User: The surface this nanobody covers on its target, a DUF192 domain-containing protein from Gammaproteobacteria, includes a loop bearing a histidine and two phenylalanines, with a helix and an arginine-rich strand nearby.

The target sequence is: MSEANQRRCCRSADGALGVLLPEVRIANTFMSRLIGLLSRSSLGLTEGLLITPCTSIHTFFMRFPIDVVFLDANNRVLGFSTMIKPNRVRLAPRGTKSVLEVAEGNVTRTGIRLDDILIFD

The starting nanobody is: QVQLQESGGGLVQPGGSLTLSCAASGYTNNNYLDGWFRQAPGKENEGVAAIRRNNGATTYADSVKGRFTISRDNAKDTVYLRMNSLKPEDTAIYYCASLLLLALTAIDAIYWGQGTQVTVSS

How does the binder sit there?

Model: Its CDR2 and L33 of CDR1 gather around target F60 and F61, while CDR3 follows target S56 to H58 and reaches the helix. Framework E44 forms salt bridges with target R88 and R90. Numbering is sequential along each chain. All structures and outcomes here are computed predictions, not measurements.

User: What happens with T59Y and L99N together?

Model: Predicted affinity is far lower than for the starting design. Binder T59 rests against target F60 and F61, and L99 against target H58, but the variant has no reliable pose. Tyrosine may crowd the rings, or asparagine may give up a nonpolar contact; the two effects cannot be separated.

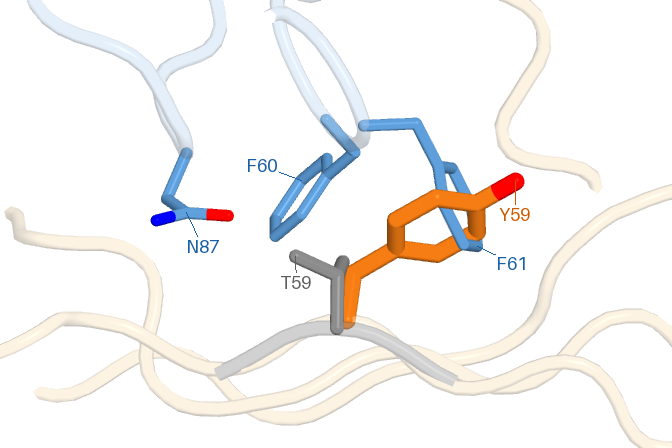
T59Y laid onto the earlier design's pose near target F60, F61 and N87, with the old side chain gray, the new one orange and the target's residues blue. The close-ups each come from a single predicted structure, whose polar contacts are dashed; the text goes by what most predictions agree on, which may be fewer bonds.

User: What about R52F in CDR2?

Model: Predicted affinity is essentially unchanged. Arginine lies against target F61, whereas phenylalanine finds no consistent partner, which suggests that this contact contributes little. The starting design stays the best.

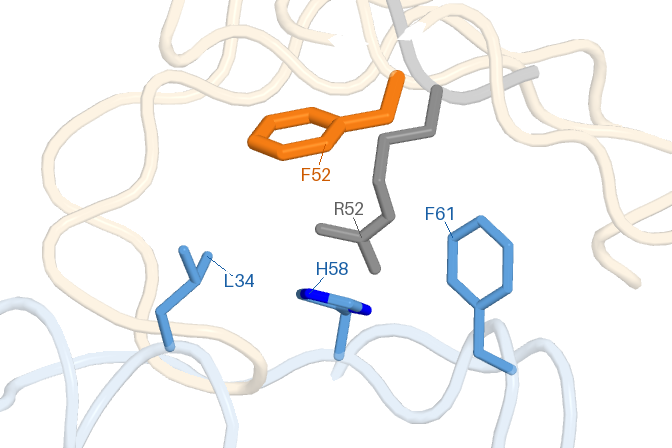
R52F with target L34, H58 and F61.

User: And I107T in CDR3?

Model: This substitution is expected to reduce affinity sharply. Isoleucine pairs its backbone with target S56 and nestles against S56, I57, H58 and V89. With threonine, the binder cannot be placed confidently. A smaller, more polar side chain probably covers this partly hydrophobic patch poorly.

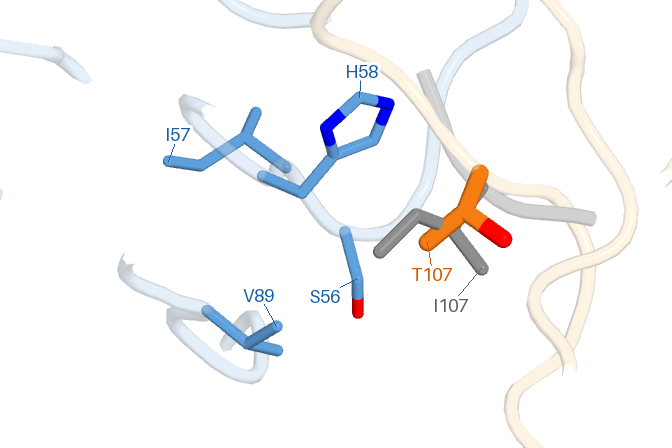
I107T with target S56, I57, H58 and V89.

User: How does L101E fare?

Model: Predicted affinity increases. Leucine at this CDR3 position only grazes target H58, while glutamate hydrogen-bonds to it. A carboxylate is a good acceptor for a histidine's ring NH, which plausibly explains the gain. This variant becomes the best design so far.

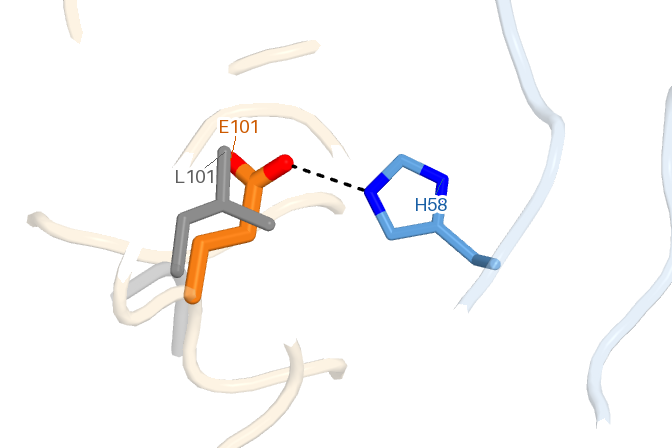
L101E with target H58.

User: With that carried forward, what does A103V do?

Model: It leaves predicted affinity about the same. Alanine in CDR3 sits against R33 of the target helix, while valine just brushes L34, and binder I107 loses a hydrogen bond to target T55. The added bulk brings no evident benefit and is not kept.

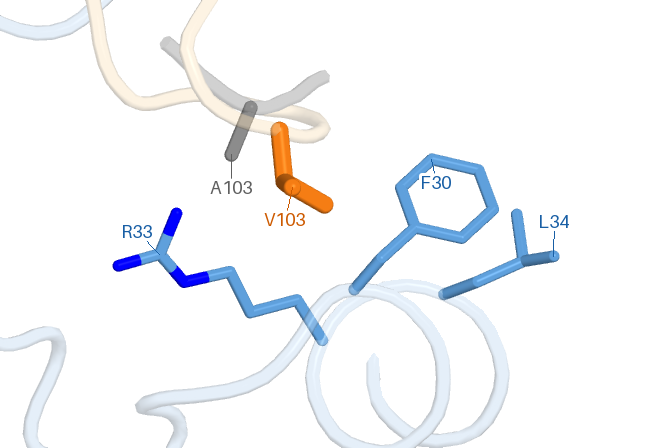
A103V with target F30, R33 and L34.

User: And the same swap further along CDR3, A106V?

Model: Predicted affinity holds steady. Both side chains touch target C54, and binder T105 gains a contact with target L38. Either small hydrophobic residue seems acceptable, and alanine stays.

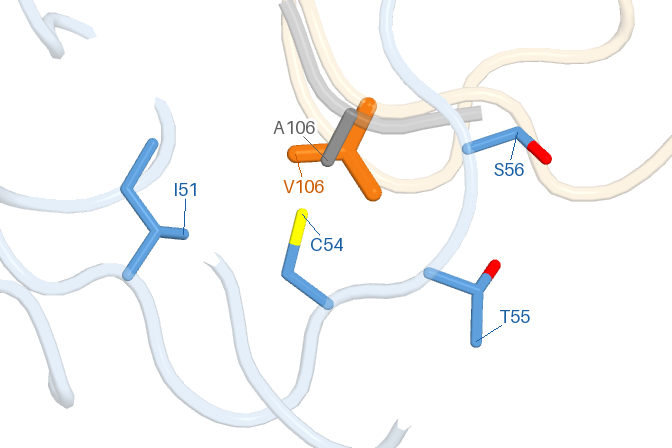
A106V with target I51, C54, T55 and S56.

User: What does I107S do?

Model: Predicted affinity is lower than for the best design so far. Serine makes backbone hydrogen bonds with target T55 and S56 but loses isoleucine's packing against S56, I57, H58 and V89. Elsewhere, binder A106 gains contact with target I51 and binder D108 with target T55, while binder E46 leaves target R88.

As with threonine, the likely cost is lost hydrophobic bulk, although the contacts do not explain why serine suffers less. Isoleucine stays.

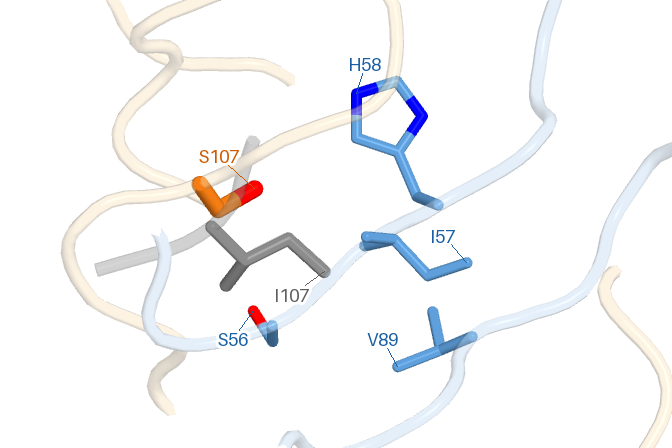
I107S with target S56, I57, H58 and V89.

User: What about A50E in CDR2?

Model: Predicted affinity decreases steeply, and no dependable pose emerges. Alanine's methyl group sits against target F60. Glutamate would probably force a longer, charged side chain into that nonpolar contact, so it is not carried forward.

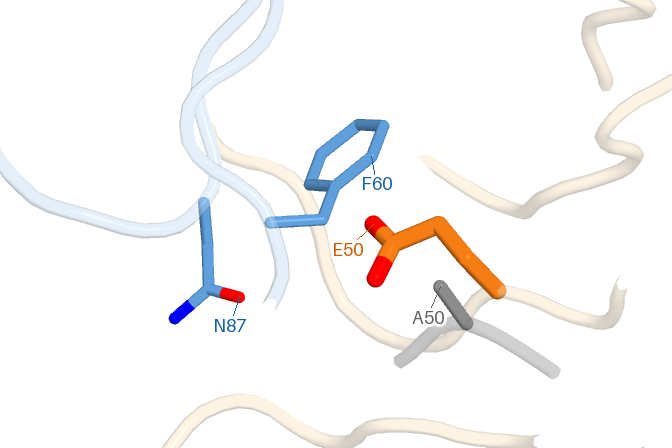
A50E with target F60 and N87.

User: How does L102D in CDR3 compare?

Model: Predicted affinity is much the same. Leucine only skims target R33, and aspartate forms a salt bridge with it. Meanwhile binder T105 gains contact with target L38, and binder A106 loses target C54. The bridge may only repay the cost of taking water away from two charges. Leucine remains.

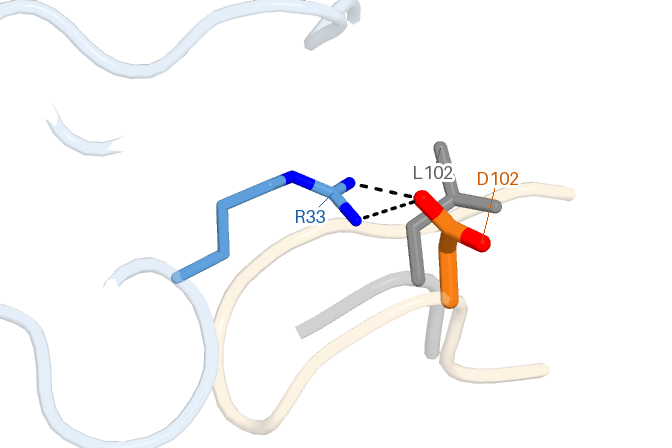
L102D with target R33.

User: What happens with L33R and A50V together?

Model: The pair is expected to reduce affinity greatly. Binder L33 touches target H58, F60 and F61, and binder A50 adjoins F60, but the variant's placement is uncertain. A charge among those rings or extra bulk beside F60 could be responsible. Neither substitution is kept.

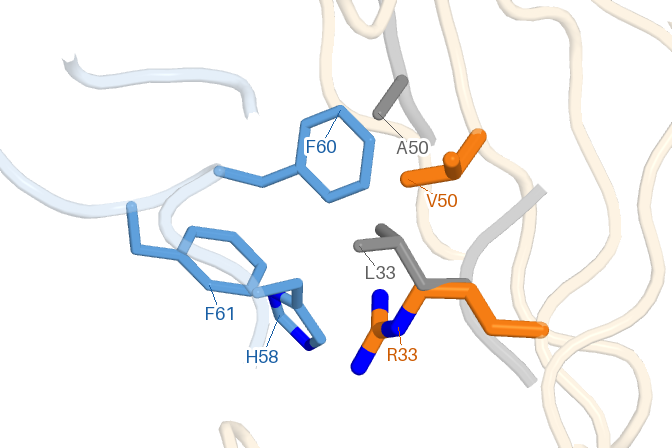
L33R and A50V with target H58, F60 and F61.

User: And L104G in CDR3?

Model: Predicted affinity is higher. Glycine gives up leucine's contacts with target L34 and L38 but keeps the backbone hydrogen bond to target H58. Binder A103 now meets target F30 and binder T105 lies against H58, although binder I107 loses target V89.

Removing the side chain may let the loop settle so that its neighbors fit better. The best design so far now carries L101E and L104G.

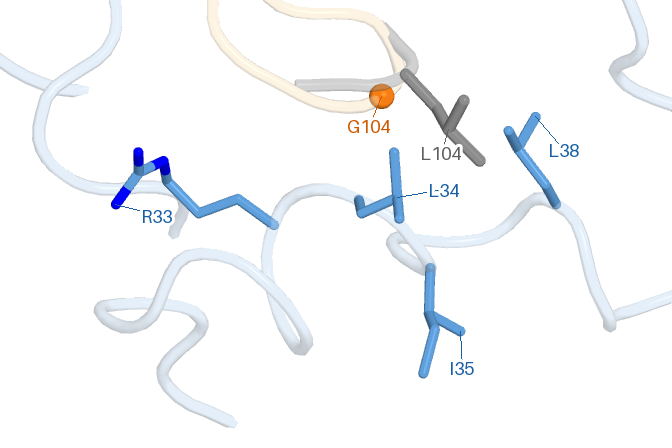
L104G with target R33, L34, I35 and L38.

User: From there, what do L99Y and G104E do together?

Model: Predicted affinity is much lower, with no trustworthy pose. Before the change, binder L99 contacts target H58 and F60, and G104 bonds to H58 through its backbone. Tyrosine may be too large, or glutamate may sit badly near the target's leucines. Neither can be blamed alone, and both are dropped.

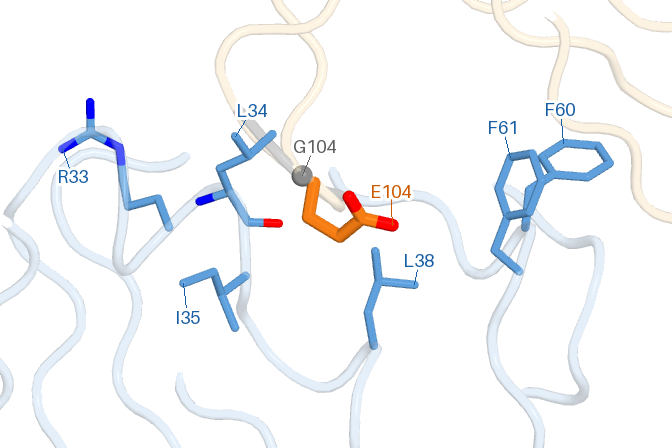
G104E with target R33, L34, I35, L38, F60 and F61.

User: What about T58V in CDR2?

Model: There is no appreciable change in predicted affinity. Threonine and the similarly shaped valine both make only glancing contact with target F61, so the hydroxyl seems unimportant to the interface. Threonine stays.

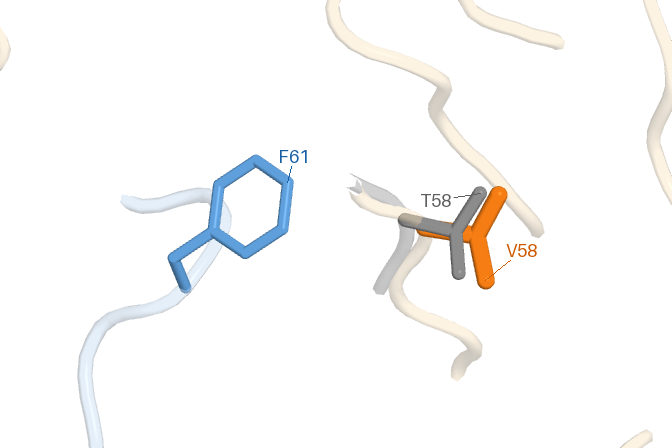
T58V with target F61.

User: And L33F with I110S?

Model: Predicted affinity decreases markedly, and the model settles on no convincing pose. Binder L33 fits against target H58, F60 and F61, while I110 in CDR3 lightly touches target V89 and L91. Phenylalanine could crowd the rings, or serine could remove hydrophobic support from the loop. The cause is unresolved, and neither is retained.

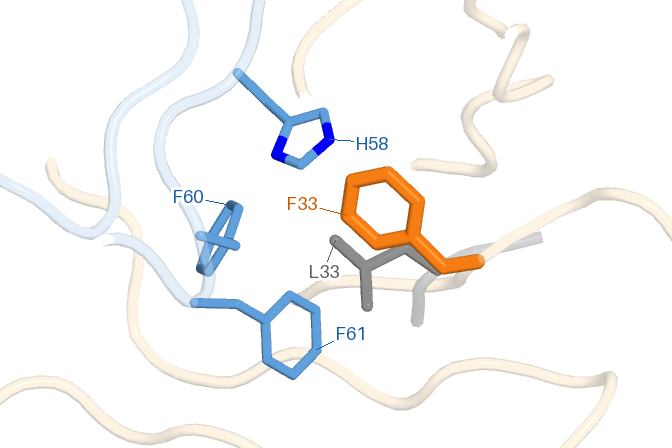
L33F with target H58, F60 and F61.

User: How do L102M and I107L fare together?

Model: They are expected to enhance affinity. At binder position 102, a faint contact with target F30 gives way to methionine resting on target P53. Leucine at 107 preserves the backbone pairing with target S56 and the packing against S56, I57 and H58, and adds a hydrogen bond involving the backbone to T55.

Methionine's flexible reach and leucine's different branching may each help, but neither is tested alone. Both join the best design so far.

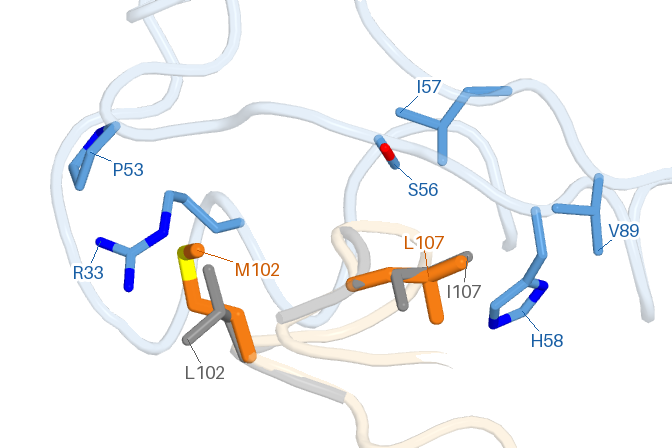
I107L and L102M with target R33, P53, S56, I57, H58 and V89.

User: What does G104M do?

Model: Predicted affinity decreases. Methionine keeps the backbone hydrogen bond to target H58 and reaches target L34 and L38, as leucine does. However, binder A103 loses target F30, and binder T105 loses its packing against H58. This mirrors L104G, suggesting that a bulky side chain here costs its neighbors more than it gains. Glycine stays.

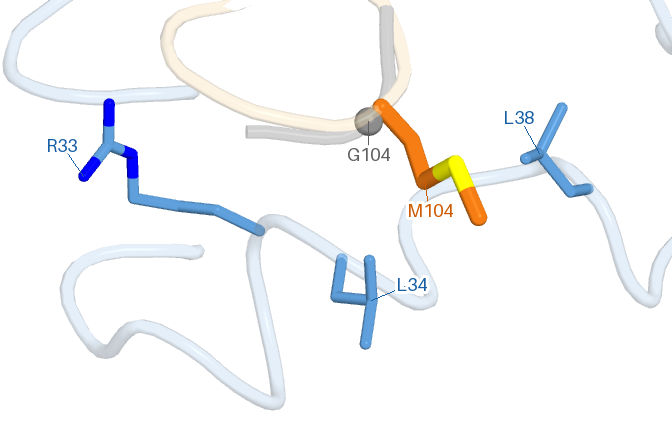
G104M with target R33, L34 and L38.

User: Which design is best overall?

Model: The one carrying L101E, L102M, L104G and I107L. Its predicted affinity is far higher than the starting design's, and its interface is modelled with confidence.

Its sequence is: QVQLQESGGGLVQPGGSLTLSCAASGYTNNNYLDGWFRQAPGKENEGVAAIRRNNGATTYADSVKGRFTISRDNAKDTVYLRMNSLKPEDTAIYYCASLLEMAGTALDAIYWGQGTQVTVSS

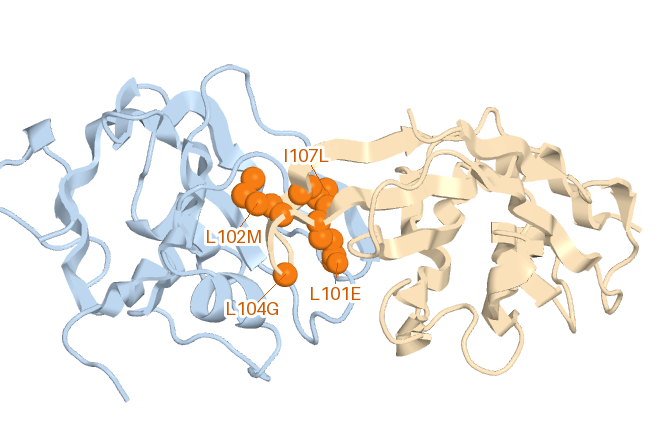
The whole final complex, with the target pale blue, the binder pale orange and the side chains that differ from the start as orange spheres.

User: So what does this target want from a binder?

Model: The predictions favor a CDR3 that follows the target's T55 to H58 stretch with backbone hydrogen bonds. On the binder, that goes with a hydrogen-bond acceptor such as glutamate at 101, glycine at 104, and leucine or isoleucine at 107. Methionine at 102 suits target P53, though its benefit is seen only alongside I107L.

Around target H58, F60 and F61, they favor keeping binder L33, A50, T59 and L99, with the caution that only A50 is changed on its own. The framework contacts persist in the best design, F37 with target F60 and V89 and E44 with target R88 and R90, but are untested.

Binder positions 52, 58, 103 and 106 tolerate the substitutions tried, and a salt bridge to target R33 brings no predicted gain. The changes to avoid are glutamate at 50, small polar residues at 107, and bulky side chains at 104.